The surface we are looking at belongs to Si:dkey-33c12.4, a protein from Percomorphaceae, and our sequence may be just one domain of it. The binder, an antibody Fv, covers a mostly helical face and some adjoining loops, where hydrophobic side chains lie among charged ones.

Here is the target: VIQLDEAFVNMGNRLAASGQYEKAVKCFTEAIKFNPKEFKLFGNRSLCFERLQQYESALTDADVALSMEPNWIKGLFRKGKALCGLKRYYEASLIYKEVLRLESTKKTKV

And here is the starting Fv: VH: QVKLVESGGGVVQPGRSLRLSCEASGFTFLLYLMHWVRQAPGKGLEWVAVIWQNGHHKYYADSVKGRFTISRDNSKNTVFMQMDSLRAEDTAVYYCHRPVALGSSSSDYWGQGTLVTVSS VL: DIQMTQSPSTLSASVGDRVTITCRASQSIGDDLAWYQQKAGKAPKLLIYKASNLQSGVPSRFSGSGSETDFTLTISSLQPDDVATYYCQQYNLYTSTFGQGTKVEIK

Computed backbone of the complex, before any changes:
């Protein structure tokens, strides 16, 4: 038996992969109701909002995800892209610098 | 190397205003929500306010709602608190706090505090 | 506002004693609870986050347990360096609340 939250996540992912971002946002919004602490759902919804050129909503969702996992690389990219869409390039550059810092730390450990 | 430095405290009469500032360094400031926490002399800690990373989501303790306004300037790595209609019970050391992350392990950081005294 | 009720208000124990401090939330907060130690004239120091995770650099005699509404900080063997005031903090969702504090003293 598939849990309702898993069903909404799976449907949202399929819809996003096919470019149906409005419907994907609705699915991820339902999934979030069942699991409001799952930061990856906010990252998924942020991507969809960015693709819909709804950059303030994309930024808000990225910030929710990063308040849970501030070192999450995909979340940082979500925030950077939202900021670029808002033409806030200086702030986006700070985010991308943080990504580079974190990836440098990973490579050093190899 | 994370550093939070508060300023703007002082002695004021009831009903007056003060503006606190907190300058942050050593971390990517715009990625973090920030708190103000206060402690009256000889008393416990009281959470006062939070501001989210984009500066649009703000929440306050009931004791200060409507009188205090938190804000931030991400280009200056600074958090502010405008304190209006000050009362004697607002007398406290005010700390700038970068709290733990909501979902993962992370260090928290406190400033040294700035003293606000409200007395006639 | 979620209220956090700490007990006891003051606790006096001997070196080596097991010390337990409790914190009760007025509604479920999951495991979004932190414990702080504060010594006179200093900013608080984080001991425990997410109810049970020991912060780096904190002695292993400190531990946290509980979930939802009932939480406990335990010091397995009280040391003189542990004389301080201890606070719980909920950080569930959008607001935060501290308990009123527990002052720990040596007999």
């Amino acid at each position: 038996v598939i849990q309702l939250d898993e069903a909404f996540v799976n449907m949202g992912n399929r819809l996003a992969a096919s470019g149906q971002y409005e419907k994907a946002v609705k699915c991820f919004t339902e999934a979030i109701k069942f699991n409001p602490k799952e930061f990856k759902l906010f990252g998924n919804r942020s991507l969809c909002f960015e693709r819909l050129q709804q950059y303030e909503s994309a930024l808000t969702d990225a910030d929710v995800a990063l308040s849970m996992e501030p070192n999450w690389i995909k979340g940082l990219f979500r925030k950077g892209k939202a900021l670029c869409g808002l033409k806030r390039y200086y702030e986006a550059s700070l985010i991308y610098k943080e990504v580079l810092r974190l990836e440098s730390t990973k490579k050093t450990k190899v | 190397q994370v550093k939070l430095v508060e300023s703007g405290g002082g002695v004021v009469q009831p009903g007056r205003s003060l503006r606190l500032s907190c300058e942050a360094s050593g971390f990517t400031f715009l990625l973090y929500l920030m708190h103000w926490v206060r402690q009256a002399p000889g008393k416990g800690l009281e959470w006062v306010a939070v501001i989210w990373q984009n500066g649009h989501h703000k929440y306050y303790a009931d004791s200060v709602k409507g009188r205090f306004t938190i804000s931030r300037d991400n280009s200056k790595n600074t958090v502010f608190m405008q304190m209006d209609s000050l009362r004697a019970e607002d007398t406290a050391v005010y700390y700038c706090h970068r709290p733990v992350a909501l979902g993962s392990s992370s260090s928290d950081y406190w400033g040294q505090g700035t003293l606000v005294t409200v007395s006639s | 506002d979620i209220q956090m009720t700490q007990s006891p208000s003051t606790l006096s124990a001997s070196v080596g004693d097991r010390v337990t401090i409790t914190c009760r939330a007025s509604q479920s907060i999951g495991d979004d609870l932190a414990w702080y130690q504060q010594k006179a004239g200093k900013a608080p120091k984080l001991l425990i986050y997410k109810a049970s995770n020991l912060q780096s650099g904190v002695p292993s005699r400190f531990s946290g347990s509980g979930s939802e509404t009932d939480f406990t900080l335990t010091i397995s063997s009280l040391q003189p360096d542990d004389v301080a005031t201890y606070y719980c903090q909920q950080y569930n969702l959008y607001t935060s609340t501290f308990g009123q504090g527990t002052k720990v003293e040596i007999k």

All structures and binding changes here are computed, and none has been confirmed by measurement. Binder residues carry H: or L: for the heavy or light chain, and target residues have no prefix. Numbering runs sequentially along each chain. Each variant is built on, and compared with, the best design so far, which we call the baseline.

We begin with H:T28I/L:Y94F. H:T28, in CDR-H1, hydrogen-bonds to E98, while L:Y94, in CDR-L3, has no lasting contact. Checked in silico, the pair looks like a downgrade, so the baseline stands. The phenylalanine reaches V64, but the isoleucine only leans on E98, and H:L31 loses touch with that glutamate. Giving up a hydroxyl beside a carboxylate may be the cost, though the mutations are not tested separately.

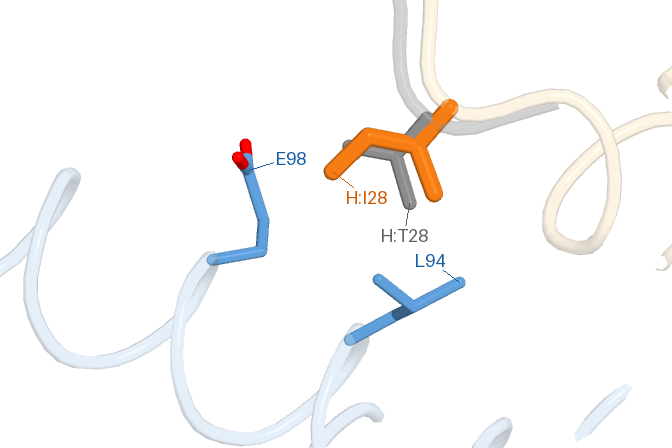
H:T28I near L94 and E98, with the old side chain in gray, the new one in orange and target residues in blue. Throughout, dashed lines are the polar contacts of just the one model drawn; only those that persist from model to model count as bonds in the text.

Next is H:L33A/H:A101G. H:L33, in CDR-H1, rests against S67, and H:A101, in CDR-H3, against P70. Where these mutations are made, predicted affinity slips, and we keep neither. The new alanine has no stable contact, and the glycine only grazes S67. Shortening both side chains probably loosens the fit, despite some new contacts elsewhere.

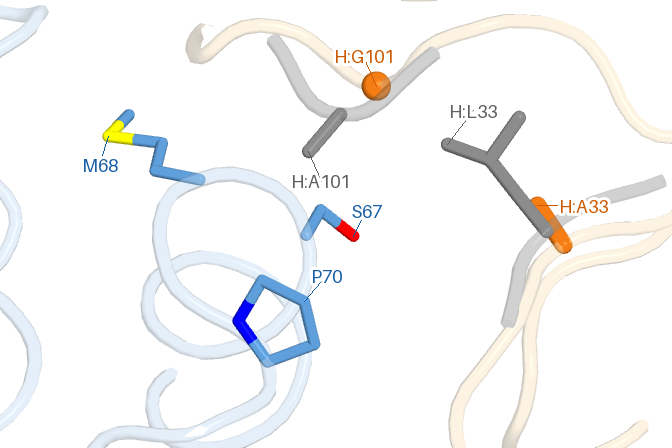
H:L33A/H:A101G, shown with S67, M68 and P70.

Now take H:Q53R, in CDR-H2. The glutamine lies against D63 and hydrogen-bonds to its backbone. The thing to note here is that predicted binding goes down sharply, and we set the variant aside. No reliable pose emerges, so we cannot read new contacts. Arginine might seem a natural partner for an aspartate, but the original bond is to the backbone, and a longer, charged side chain may not fit there.

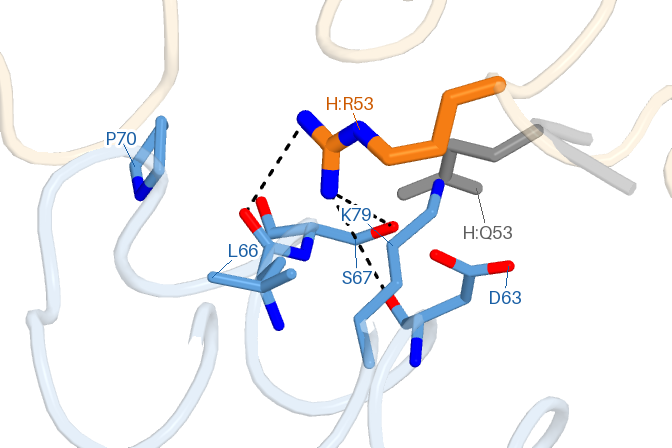
H:Q53R, shown with D63, L66, S67, P70 and K79.

With H:L30K we return to CDR-H1. The leucine nestles against K79, E91, L94 and I95, and its backbone hydrogen-bonds to K79. According to the model, this mutation probably impairs binding severely, so it is dropped. The complex cannot be placed with confidence. A plausible reason is that lysine brings a charge into a partly hydrophobic site, next to the positive K79.

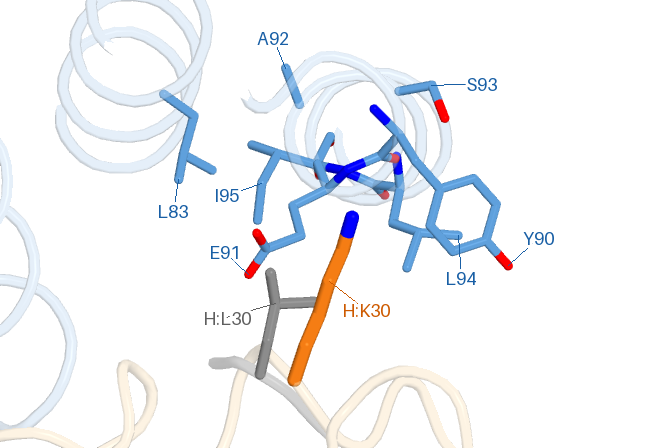
H:L30K laid onto the baseline's pose, with L83, E91, L94 and I95 among the residues drawn.

H:Q53Y/H:A101Y puts aromatic rings in place of the glutamine on D63 and the alanine on P70. In silico it looks like a major downgrade, and the baseline holds. Again there is no trustworthy pose. Crowding would fit with the arginine result at H:53, but either tyrosine could be responsible.

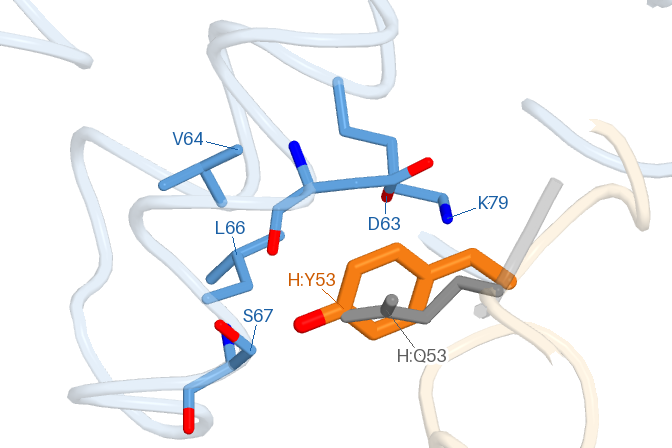
H:Q53Y laid onto the baseline's pose, near D63, V64, L66, S67 and K79.

H:L30E puts a negative charge in place of the leucine that touches K79, E91, L94 and I95. With this mutation, modelled affinity falls steeply, and we keep the leucine. The glutamate retains the backbone bond to K79, but loses L94 and sits close to the like charge of E91. Since both charges fare badly, hydrophobic packing is probably what this site rewards.

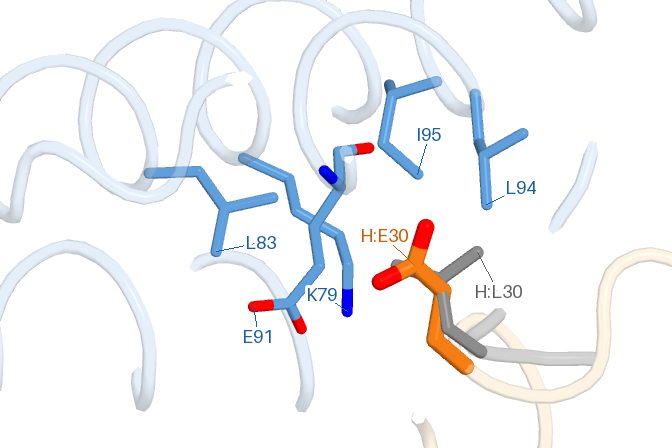
H:L30E, shown with K79, L83, E91, L94 and I95.

Consider H:L31S/L:D32A. H:L31 fits against L76, K79, I95 and E98, while L:D32, in CDR-L1, forms a salt bridge with K37. Predicted binding goes down a long way, and neither mutation stays. The model settles on no dependable arrangement. We have removed a hydrophobic side chain and a charge partner together, so we cannot apportion the loss.

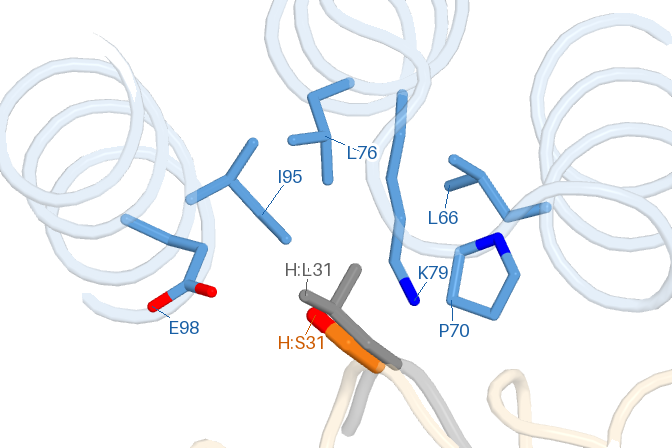
H:L31S, shown with L66, P70, L76, K79, I95 and E98.

Over in CDR-H3 we have H:L102N/H:G103K. The leucine touches S67 and M68, and the two positions form backbone-to-backbone hydrogen bonds with S67 and M68 respectively. The calculation says this pair probably impairs binding, so we leave it behind. The lysine keeps the bond to M68, but the asparagine loses S67, and H:S104 loses its hydrogen bond to E69. Side-chain changes seem able to disturb this loop's backbone pairing.

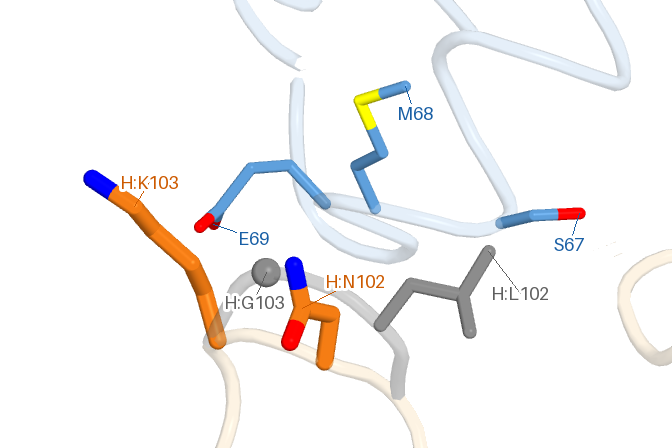
H:L102N/H:G103K, shown with S67, M68 and E69.

H:L30R again replaces the leucine lodged among K79, E91, L94 and I95. Checked computationally, it looks like a severe downgrade, and the baseline is unchanged. As with lysine, no convincing pose appears. Any pairing with E91 apparently cannot make up for a long, charged side chain in leucine's place.

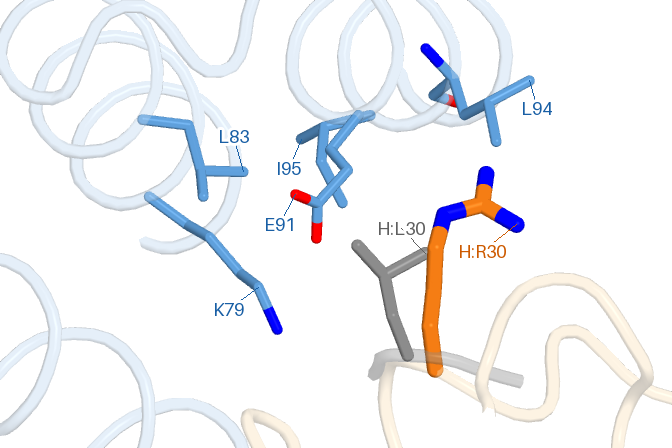
H:L30R, shown with K79, L83, E91, L94 and I95.

On the light chain, we turn to L:D32F/L:N92Y. The aspartate is salt-bridged to K37, which L:N92, in CDR-L3, only brushes. With both mutations in place, predicted affinity slips, so we pass on them. Both rings lie against K37, and the tyrosine adds a backbone hydrogen bond, but the salt bridge is gone. That suggests this lysine is better served by an opposite charge than by aromatic packing.

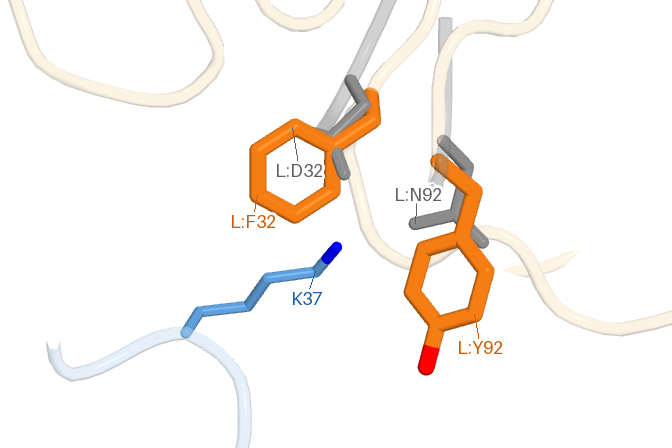
L:D32F/L:N92Y, shown with K37.

H:W52S shrinks the CDR-H2 tryptophan that rests on V64. Here predicted binding goes up, and this becomes our baseline. The serine makes no persistent contact, H:N54 now meets L59, and L:K50 comes near the like charge of K37. Perhaps the loop settles differently without the large ring, but the contacts do not really explain the gain.

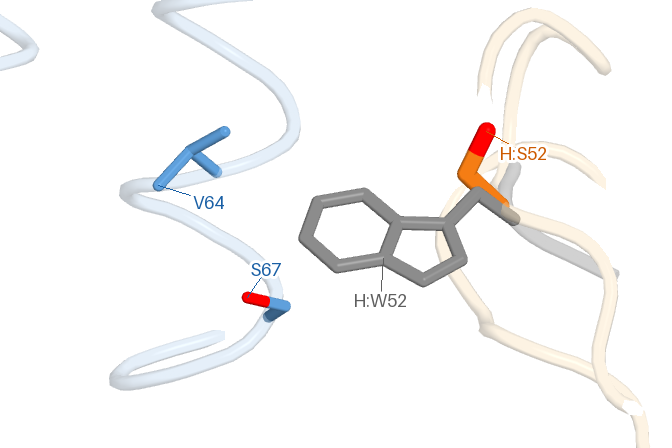
H:W52S, shown with V64 and S67.

Further along CDR-H2 is H:H56R, where the baseline's histidine hydrogen-bonds to the target's E56. By prediction, this probably makes no real difference to binding, so the histidine stays. The arginine lies along E56 and hydrogen-bonds to its backbone and to T60. One set of polar contacts seems simply to stand in for another.

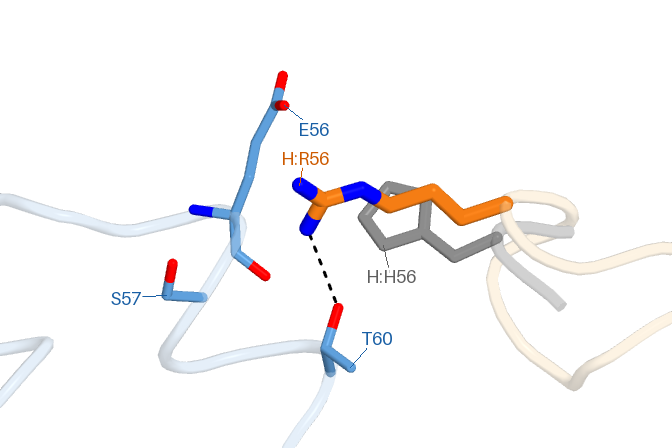
H:H56R, shown with E56, S57 and T60.

H:L30N/H:G103A changes the leucine on K79, E91, L94 and I95, along with the glycine whose backbone bonds to M68. In silico this looks like a large downgrade, and we discard it. The alanine keeps its backbone bond and also touches M68. The asparagine keeps its backbone bond to K79 but loses all of leucine's packing. Given the other substitutions at H:30, it is the likelier cause, and even an uncharged polar residue seems ill suited there.

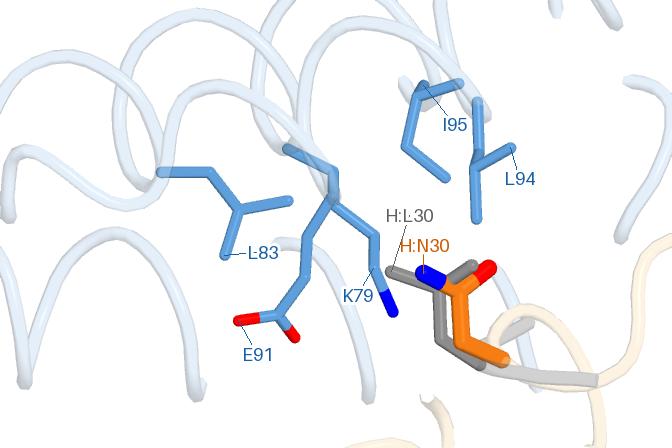
H:L30N, shown with K79, L83, E91, L94 and I95.

Next comes H:H56N/L:Y91L. The histidine hydrogen-bonds to E56, and L:Y91, in CDR-L3, has no regular contact with the target. Where this pair is introduced, computed affinity climbs, and both mutations join H:W52S in the baseline. The asparagine bonds to T60 instead of E56. The leucine stays off the target, but nearby L:L93 now reaches V64. CDR-L3 may have shifted helpfully, though neither mutation can claim the credit alone.

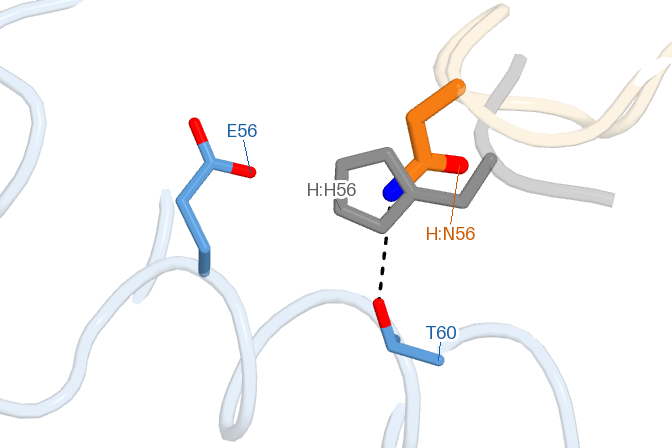
H:H56N, shown with E56 and T60.

H:S52W/L:G30D restores the original tryptophan and puts an aspartate into CDR-L1. Neither the serine nor the glycine has a lasting contact. Predicted binding goes up, and we carry both forward. The tryptophan covers V64 again, H:L33 regains S67, and L:D30 forms a salt bridge with K37, while H:N56 loses its bond to T60. The added charge pairing is an appealing explanation, but it is not isolated. Since removing this tryptophan was favorable earlier, it may suit the new surroundings better, or simply be outweighed by the aspartate.

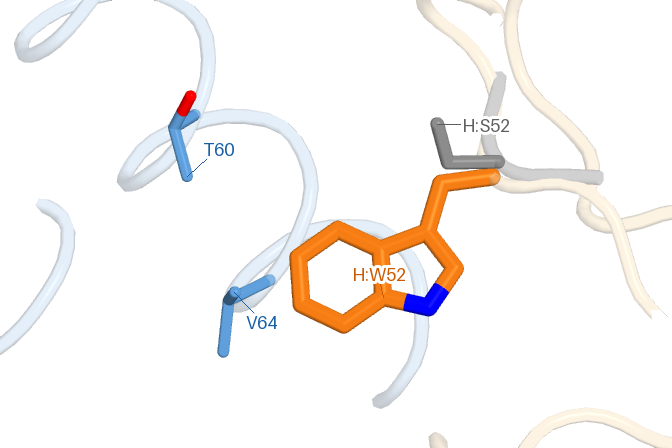
H:S52W, shown with T60 and V64.

Now consider H:L102H/L:D30R. The leucine touches S67 and M68 and pairs with the S67 backbone, and the aspartate is salt-bridged to K37. In the model this probably impairs binding, so the baseline stands. The histidine keeps the backbone bond but no longer packs against S67, and H:G103 loses its bond to M68. The arginine merely skims P36 and K37, and the salt bridge from L:D31 disappears along with that from L:D30. Both the charge reversal and the disturbed CDR-H3 could contribute.

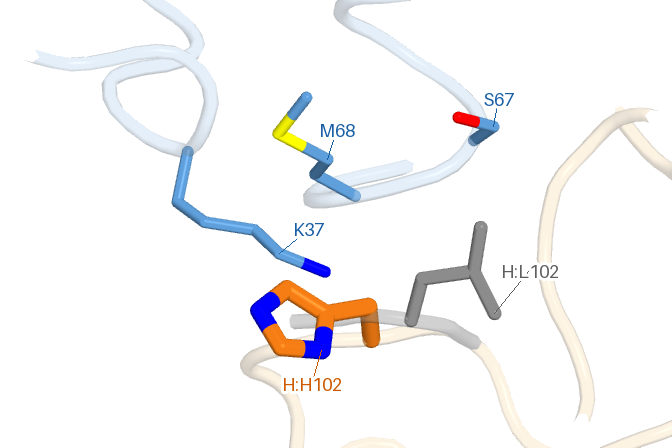
H:L102H, shown with K37, S67 and M68.

The best design overall therefore carries H:H56N/L:G30D/L:Y91L, with H:W52 back as it began. It is predicted to bind far better than the starting Fv, and its interface is modelled with confidence.

Here is its sequence: VH: QVKLVESGGGVVQPGRSLRLSCEASGFTFLLYLMHWVRQAPGKGLEWVAVIWQNGNHKYYADSVKGRFTISRDNSKNTVFMQMDSLRAEDTAVYYCHRPVALGSSSSDYWGQGTLVTVSS VL: DIQMTQSPSTLSASVGDRVTITCRASQSIDDDLAWYQQKAGKAPKLLIYKASNLQSGVPSRFSGSGSETDFTLTISSLQPDDVATYYCQQLNLYTSTFGQGTKVEIK

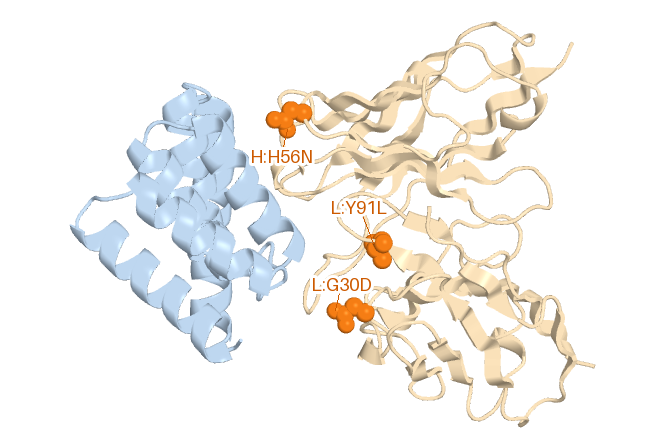
The whole final complex, with the target in pale blue, the binder in pale orange and side chains that differ from the start as orange spheres.

So what does this target want? The predictions most clearly favor leucine at H:30, against K79, E91, L94 and I95, and disfavor charged or polar replacements. On evidence from paired mutations, they also favor the neighboring H:L31, against L76 and I95, and a hydroxyl at H:28 for E98.

Around D63 through P70, they favor a close fit: glutamine at H:53 rather than something larger, leucine at H:33, alanine at H:101, and H:L102 and H:G103 bonding to the backbone of S67 and M68. V64 takes hydrophobic cover from H:W52 and L:L93, though the tryptophan is dispensable in at least one background, and H:56 tolerates several polar side chains.

At K37, the predictions favor negative charge, supplied by L:D30, L:D31 and L:D32. Avoid reversing that charge or trading it for aromatic packing, and do not assume that a charged residue on the target always calls for its opposite: beside D63, K79 and E91, the neutral residues at H:53 and H:30 are the ones the predictions prefer.